The target is a C40 family peptidase from Actinomycetes, or possibly one domain of it. Enzymes of this family typically use a cysteine to cut peptide links in bacterial cell walls.

Target sequence: MRENKVRDSLSVAKNQKGDPYVYGAAGPNRFDCSGLTQFSYGRAGLYLPRTSDAQYRYVRHIDKSNIRRGDLMFFLNSGGVYHVGIFVGRNNGDAYILHASRPGTVVHRERVWTSQWRAGTLRRR

The starting design is a helical minibinder of 81 residues: MSFLKEFKKLYKGFPPEQQKLFKEAEKLVKKIDSGDASPRDVDPQAHQVMNKLMRKKTPKNEKPVEIVSEFLNKAVKKYLQ

In silico complex, binder last:
């Protein structure tokens, strides 16, 4: 029932909308980016490691075209992974993310701002 | 500015590798404090510093993660006021 748990992870994350971004936080009411994903997946019974780069190495990498709601989006630059969030679907071809995005914001949904991301999943093949 | 001197005293007790990571965080906070960068501008690098610190965290050595996160969060709070 792994696919149910991935869907449930997204439901947990949606319940965190409005919680502030705080460096080093992993819940229950404050998050950084990988803290939100770890908390949400953990509450749904799925393990993720604490940091975004460890999460990237942990998950199965899939083509962007195969990403499904609840799967993870990883953002990279020359220094490695710098951000992670949860894919929530597409609208008019645009991908949308639910995340703890950056200092001064709250957990929220927004349109993805770049094509420079990688898809990862805990769903089985 | 004054919280920079306070946090510098605290990181002297870190293991050497964590002291290097605090110095990276200090450079980012100085850019915010001087107005040369916003928290958004430095966030990817701050995030990567936190990744490195958290990988080295142990039950007996949680202080570096706590101190650096507080340092970064204070700089952000000051900027947003």
């Amino acid at each position: 029932m792994r696919e149910n748990k991935v869907r449930d992870s997204l439901s947990v994350a949606k319940n965190q909308k409005g919680d502030p971004y705080v460096y080093g936080a992993a819940g229950p009411n404050r998050f950084d980016c990988s803290g939100l994903t770890q908390f949400s997946y953990g509450r749904a019974g799925l393990y993720l490691p604490r940091t975004s780069d460890a999460q990237y190495r942990y998950v199965r990498h899939i083509d962007k075209s195969n990403i499904r709601r609840g799967d993870l989006m990883f953002f990279l630059n020359s220094g490695g992974v710098y951000h992670v969030g949860i894919f929530v679907g597409r609208n008019n071809g645009d991908a949308y993310i639910l995340h703890a995005s950056r200092p001064g914001t709250v957990v929220h949904r927004e349109r993805v701002w770049t094509s420079q991301w990688r898809a990862g999943t805990l769903r089985r093949r | 500015m004054s919280f920079l001197k306070e946090f510098k005293k605290l990181y002297k007790g870190f293991p050497p590798e964590q002291q290097k990571l605090f110095k990276e965080a200090e450079k980012l906070v100085k850019k915010i404090d001087s107005g040369d960068a916003s928290p958004r501008d430095v966030d990817p690098q701050a995030h990567q510093v936190m990744n490195k610190l958290m990988r080295k965290k142990t039950p007996k050595n949680e202080k570096p993660v706590e101190i650096v996160s507080e340092f970064l969060n204070k700089a952000v709070k000051k900027y947003l006021q």

The site on the target is built mostly from loops, which supply Tyr21 to Gly24, Arg50 and Thr51, Asn77, Gly79 to Val81, and Ser101 to Gly104. Ser52 and Asp53 sit in a helix, and Tyr82 and His83 on a strand. The binder faces this surface with its third and fourth helices and the loop before the third.

All structures and binding effects described here are computed predictions, and none has been measured. Each design makes one or more replacements in the parent, meaning the best design so far, and is compared with it. Replacements are carried forward only when a design becomes the new parent.

The first design makes the replacement His47→Gln in helix 3, and predicted binding moves upward. The histidine packs against the target's Tyr82. Glutamine keeps that contact and adds a hydrogen bond to the target's Tyr21, probably because its flexible arm can place a polar group where the rigid ring cannot. This design becomes the parent.

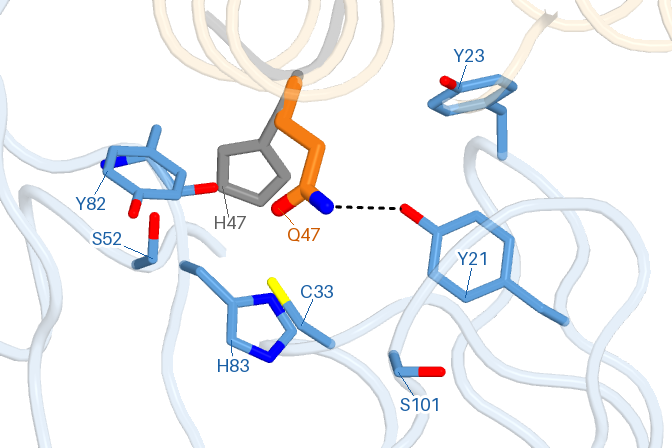
His47→Gln near the target's Tyr21, Tyr82 and His83, with the old side chain gray, the new one orange and target residues blue. Throughout, dashed lines are the polar contacts of just the one model drawn; some don't hold up in repeat predictions, and the text doesn't count them.

Asn51→Gly, also in helix 3, yields a binder predicted to grip the target far less firmly. The asparagine packs on the target's Thr51 and Asp53 and hydrogen bonds to Ser52 and the backbone of Val81, bridging separate stretches of the target chain. Glycine has no side chain and holds no steady contact. Losing that bridge is the likely cost.

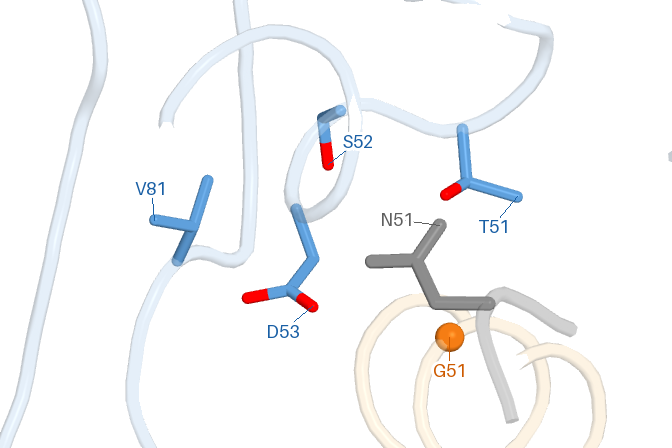
Asn51→Gly beside the target's Thr51, Ser52, Asp53 and Val81.

Set against the parent, Arg55→His with Asn73→Tyr comes out far worse in the prediction. In helix 3, histidine gives up a salt bridge to the target's Asp53, escapes the like charge of Arg57, and hydrogen bonds to Thr51 and Asp53. In helix 4, Asn73 packs on the target's Tyr23 and bonds to its backbone, whereas tyrosine finds no steady partner. The binder also loses some packing on the target's Arg102 and Pro103. Either replacement could be responsible.

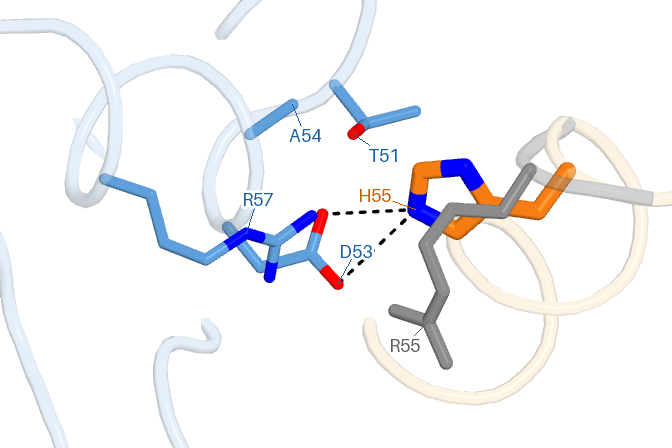
Arg55→His with the target's Thr51, Asp53 and Arg57.

After Phe7→Leu, Arg40→Tyr and Gln48→Leu, the binder is expected to bind far more loosely. Position 7, in helix 1, has no steady target contact either way. Tyr40, in the loop, still packs on the target's Arg102, without arginine's like charge. Leu48, in helix 3, keeps packing on the target's Gly79 and Tyr82 but cannot make glutamine's hydrogen bonds to Asn77 and the Gly80 backbone. The loss belongs to the combination, and could include an effect of position 7 on the binder's own fold.

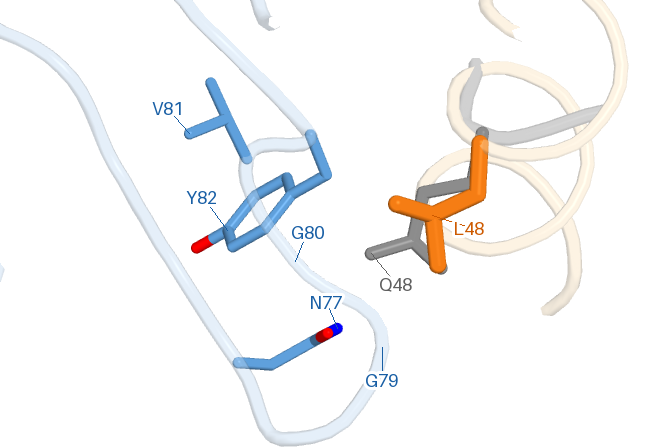
Gln48→Leu with the target's Asn77, Gly79, Gly80 and Tyr82.

Here Ser69→Gly in helix 4 is examined, and predicted binding is diminished by it. Serine rests against the target's Tyr23, which glycine only grazes. The binder's Gln47 also loses its packing on Tyr82, and Asn51 its bond to the Val81 backbone, although Asn73 picks up Val22. Even a small side chain seems to help seat the binder, and glycine may also loosen the helix.

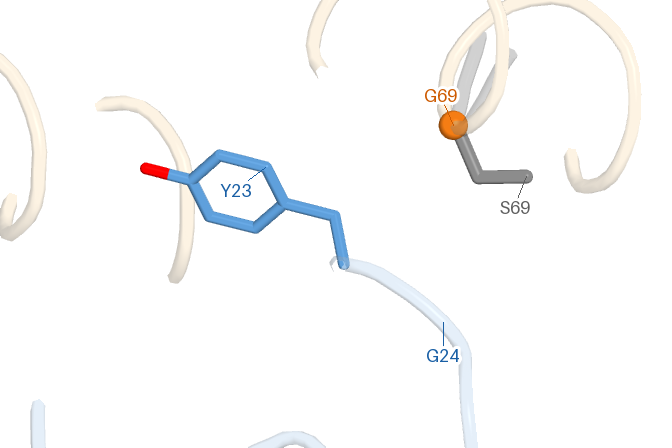
Ser69→Gly next to the target's Tyr23 and Gly24.

The design combining Met54→Leu and Ser69→Gly is predicted to lose a great deal of affinity. In helix 3, Met54 lies across the target's Gly24, Arg50 and Thr51, and the shorter leucine keeps Arg50 and Thr51 but misses Gly24. Gly69 again hardly reaches the target's Tyr23. The drop exceeds that of Ser69→Gly alone, suggesting that leucine adds a cost in this particular setting.

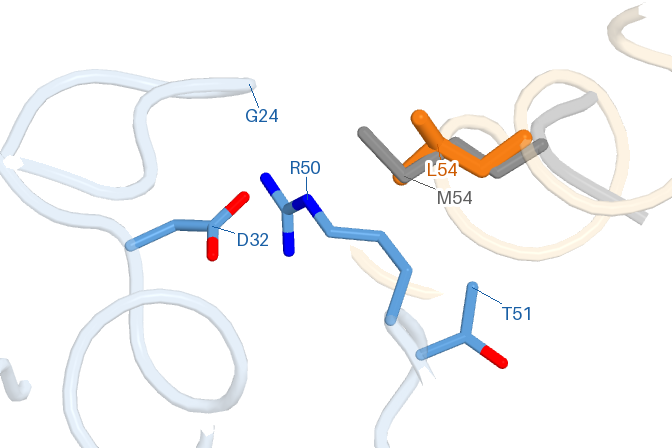
Met54→Leu with the target's Gly24, Arg50 and Thr51.

With Met54→Gln alone, modelled binding falls steeply. Glutamine is close to methionine in length, yet it packs only on the target's Thr51, letting go of Gly24 and Arg50. This patch appears to suit a nonpolar side chain, which can lie along the hydrocarbon stem of an arginine. An amide gives up water to sit there and finds no hydrogen bond in return.

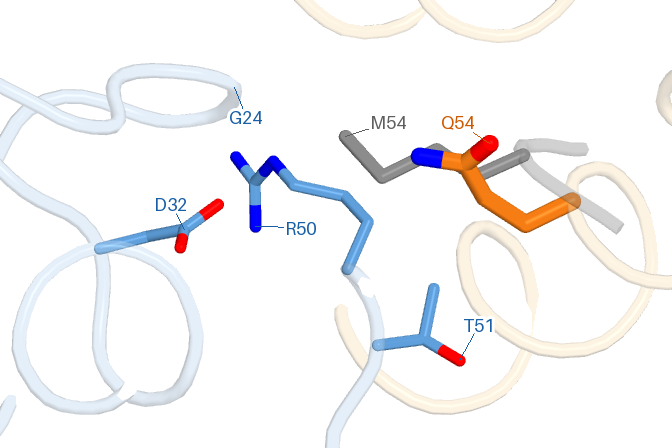
Met54→Gln with the target's Gly24, Arg50 and Thr51.

Gln48→Met with Asn51→Ser gives a binder predicted to hold on much less firmly. No reliable bound arrangement emerges, so there are no new contacts to read. Methionine lacks the amide with which Gln48 bonds to the target's Asn77 and Gly80, and serine may be too short to span Ser52 and Val81 as Asn51 does. Their separate effects are unknown.

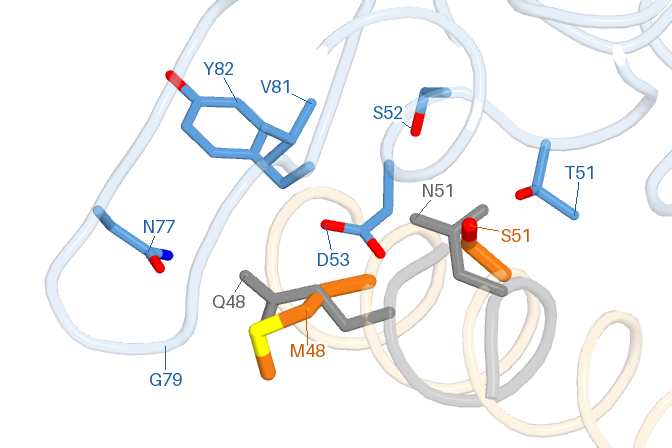
Gln48→Met and Asn51→Ser with the target's Ser52, Asn77, Val81 and Tyr82.

Asn51→Phe scores as a much poorer binder than the parent in the prediction, and the model cannot place it on the target with confidence. A phenyl ring cannot hydrogen bond to the target's Ser52 or Val81 backbone and needs more room than asparagine. Together with the glycine result, this suggests that the position depends on both size and polar chemistry.

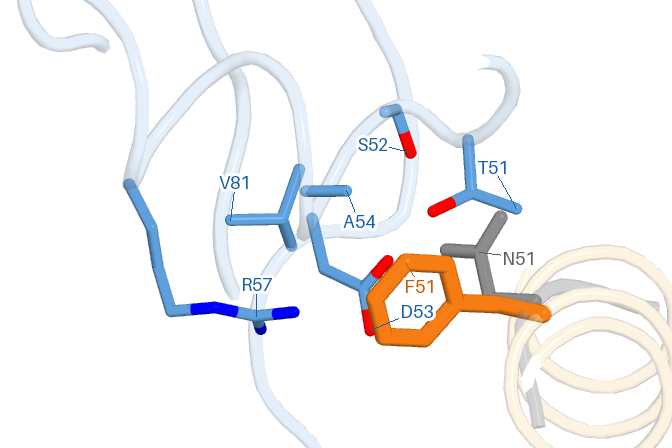
Asn51→Phe, laid onto the parent's pose, with the target's Thr51, Ser52, Asp53 and Val81.

After Arg40→Tyr and Gln47→Glu, predicted binding is far looser. Tyr40 packs on the target's Arg102, and Glu47 keeps glutamine's bond to Tyr21 and packing on Tyr82, while the binder's Met54 slips off Gly24. Such similar contacts do little to explain the result. Partly burying a negative charge at position 47 may be costly, but the tyrosine cannot be ruled out.

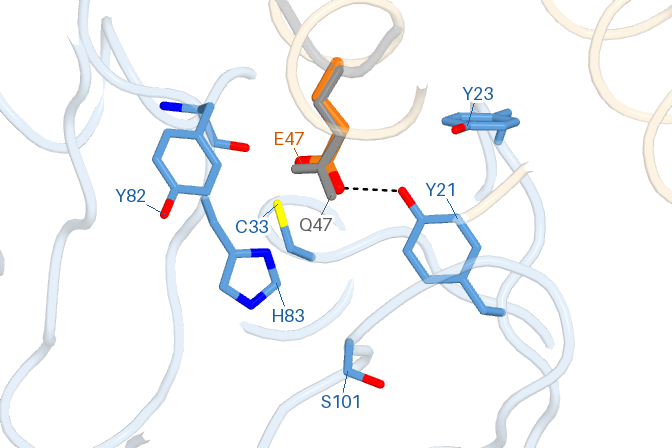
Gln47→Glu among the target's Tyr21, Tyr82 and His83.

The next design tests Ala46→Ser in helix 3, and computed binding is greatly diminished. Both side chains pack on the target's Tyr23, and the only contact lost is between the binder's Met54 and the target's Gly24, so the contacts hardly account for the drop. Plausibly, a hydroxyl pressed against the ring without a bonding partner suits this spot less well than a plain methyl group. Serine also favors helices less than alanine does.

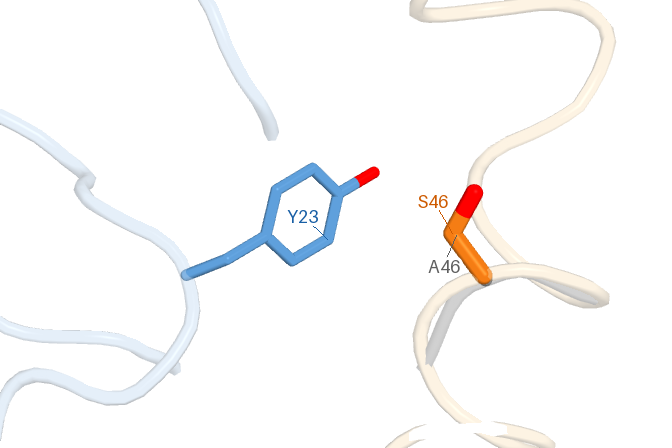
Ala46→Ser against the target's Tyr23.

The Asp43→Gly and Ala46→Leu design is expected to lose much of the parent's affinity, and it has no dependable docked structure. In the parent, Asp43 in helix 3 hydrogen bonds to the target's Tyr23 and packs on Arg102 and Pro103. Glycine removes that side chain, while leucine adds bulk where alanine already meets Tyr23. Either could unseat the binder.

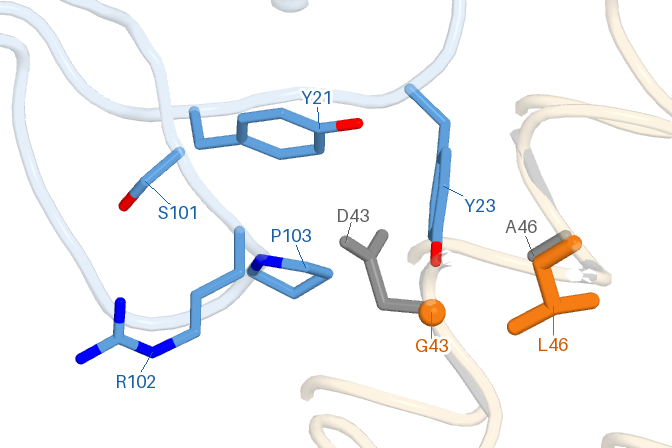
Asp43→Gly and Ala46→Leu with the target's Tyr23, Arg102 and Pro103.

Per the model, Asp43→Trp sends binding sharply downward. Again the binder cannot be placed confidently. Aspartate fits between the target's Tyr23, Arg102 and Pro103, and a reasonable inference is that tryptophan's large double ring does not.

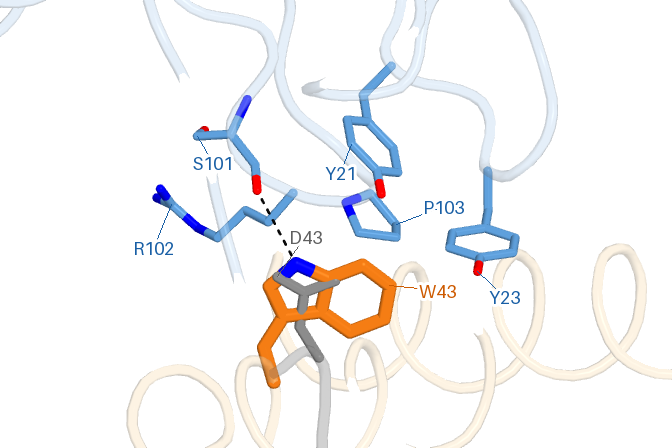
Asp43→Trp with the target's Tyr21, Tyr23, Arg102 and Pro103.

Asp43→His with Arg55→Leu yields a binder with a weaker predicted grip. Histidine keeps aspartate's contacts, adds packing on the target's Tyr21 and Tyr23, and bonds to the Ser101 backbone. Leu55 forfeits the salt bridge to the target's Asp53 and only brushes that region. The binder's Gln47 also shifts from Tyr82 to Cys33, and Asn51 stops packing on Asp53. These losses may outweigh the gains, a reminder that extra contacts at one position need not improve the whole.

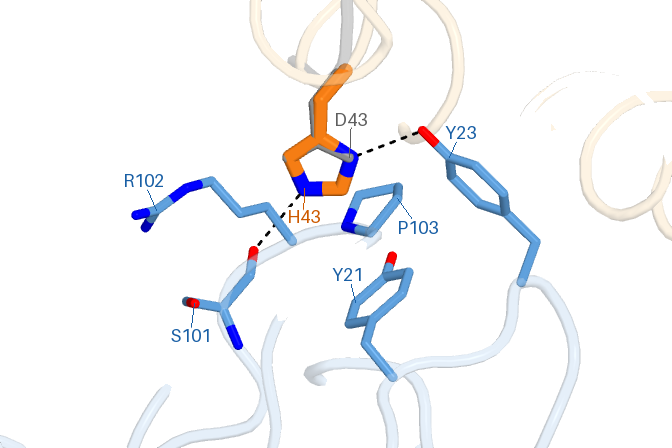
Asp43→His with the target's Tyr21, Tyr23, Ser101, Arg102 and Pro103.

Compared with the parent, Arg40→Leu with Leu80→Ile is predicted to be worse. Leu40 keeps the packing on the target's Arg102 and removes the like charge, though the binder's Asp43 loses touch with that arginine. In helix 4, isoleucine gives up Leu80's faint contact with the target's Gly104. These small shifts offer no clear explanation, but relieving the apparent repulsion is not enough to improve this design.

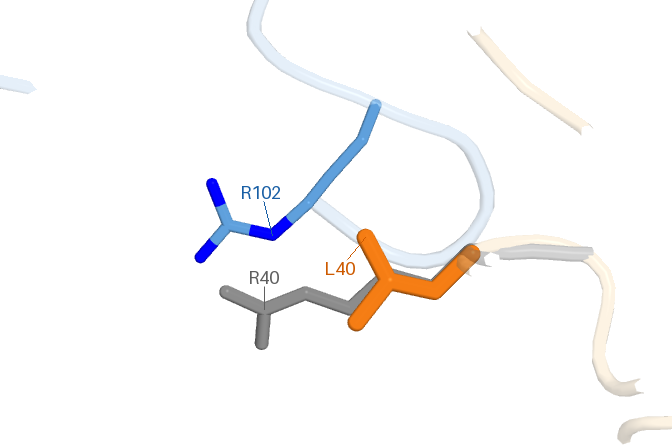
Arg40→Leu beside the target's Arg102.

After Ala46→Phe, Gln47→Tyr and Gln48→Phe, the binder likely binds far more loosely, and the prediction settles on no trustworthy complex. In the parent, these neighbors in helix 3 meet the target's Tyr23, Tyr21 and Tyr82 and the loop around Gly79. Aromatic rings can pair well with tyrosines, but so much added bulk probably crowds an already close fit.

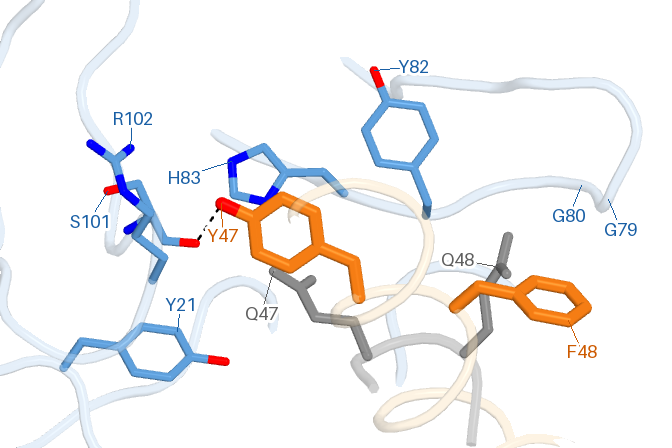
Gln47→Tyr and Gln48→Phe with the target's Tyr21, Gly79, Gly80 and Tyr82.

Met50→Thr in helix 3 is examined next, and it greatly reduces predicted binding. Methionine only skims the target's Tyr23 and Gly24, and threonine makes no steady contact. The binder's Met54 loses Gly24, while Asp43 shifts from Arg102 toward Tyr21 and Tyr23. The direct contact seems too light to explain so large a loss. Methionine may support the surrounding packing, and the branched threonine is less suited to a helix.

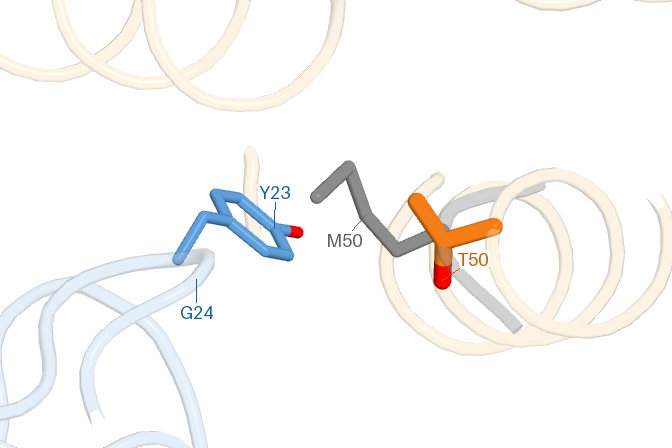
Met50→Thr near the target's Tyr23 and Gly24.

The design carrying Asp43→Asn and Asn73→Thr is predicted to gain affinity. Asn43 keeps the bond to the target's Tyr23 and the packing on Arg102, and adds a bond to the Ser101 backbone, fitting for an amide that can donate hydrogen bonds as well as accept them. Thr73 preserves the bond to the Tyr23 backbone and packs on Val22 and Pro103. Elsewhere, the binder's Gln47 gains bonds to His83 and the Tyr82 backbone, Met50 settles onto Tyr23, and Pro39 and Arg40 leave the target. The credit cannot be divided, and both replacements pass into the new parent.

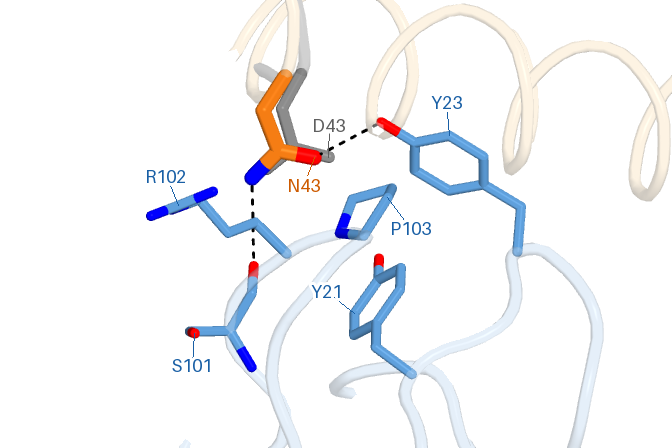
Asp43→Asn with the target's Tyr23, Ser101, Arg102 and Pro103.

With Gln48→Leu, Met54→Leu and Glu70→Lys, modelled binding rises above that of the new parent. Leu48 gives up hydrogen bonds to the target's Asn77 and the Gly79 and Gly80 backbone but still packs on Gly79 and Tyr82. Leu54 covers the target's Gly24, Arg50 and Thr51, where methionine in this parent misses Thr51. In helix 4, Lys70 loses a salt bridge to the target's Arg30 and just grazes Val22. The binder's Gln47 also gains packing on His83. Nonpolar packing may make up for the lost polar bonds, though no replacement is isolated. Both leucines appear in earlier, poorer designs, so their value may depend on the residues around them. All three replacements are kept.

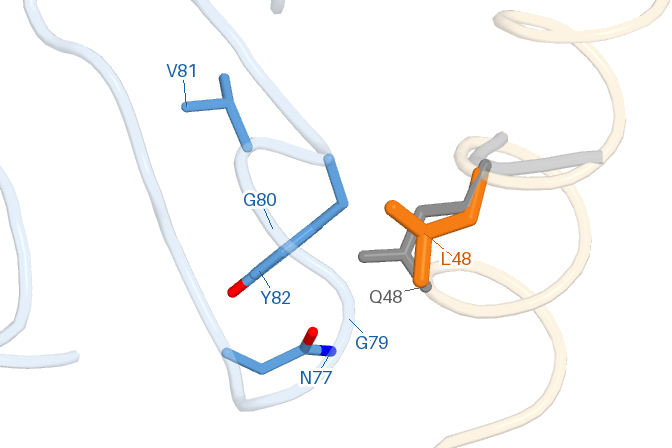
Gln48→Leu with the target's Asn77, Gly79, Gly80 and Tyr82.

This last design is the best overall. It carries Asp43→Asn, His47→Gln, Gln48→Leu, Met54→Leu, Glu70→Lys and Asn73→Thr, and it is predicted to bind far better than the starting design, through a confidently modelled interface.

Final sequence: MSFLKEFKKLYKGFPPEQQKLFKEAEKLVKKIDSGDASPRDVNPQAQLVMNKLLRKKTPKNEKPVEIVSKFLTKAVKKYLQ

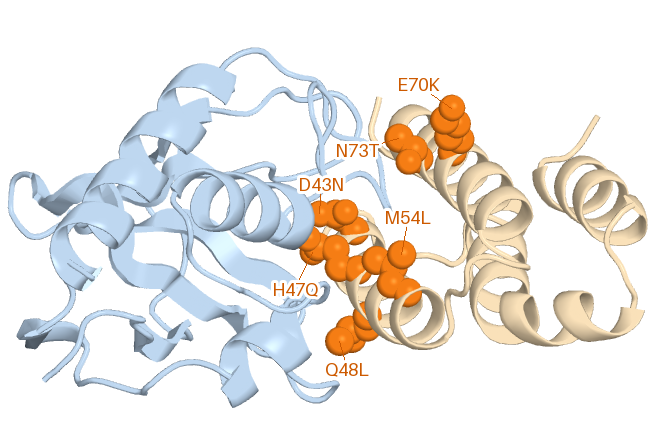
The whole final complex, with the target pale blue, the binder pale orange and the side chains that differ from the start as orange spheres.

For this target, the predictions favor a close nonpolar fit around its Tyr23, combined with well-placed neutral amides. The binder's Ala46, Met50, Ser69, Leu72 and Val76 surround that tyrosine, Thr73 bonds to its backbone, and Thr73, Val76 and Lys77 rest on the target's Pro103. Along helix 3, the favored amides are Asn43 for the target's Tyr23 and Ser101 backbone, Gln47 for Tyr82 and His83, and Asn51 for Ser52 and the Val81 backbone. Binder position 54 suits methionine or leucine over the target's Gly24, Arg50 and Thr51, and position 48 can use glutamine or, in the final setting, leucine against Gly79 and Tyr82.

The predictions argue against large aromatic rings at binder positions 43 and 51 or clustered across 46 to 48, against glycine at 51 or 69, and against the polar replacements tried at 46, 50 and 54. They favor side chains that fill the available space without crowding it, with polar groups placed where the target offers a partner.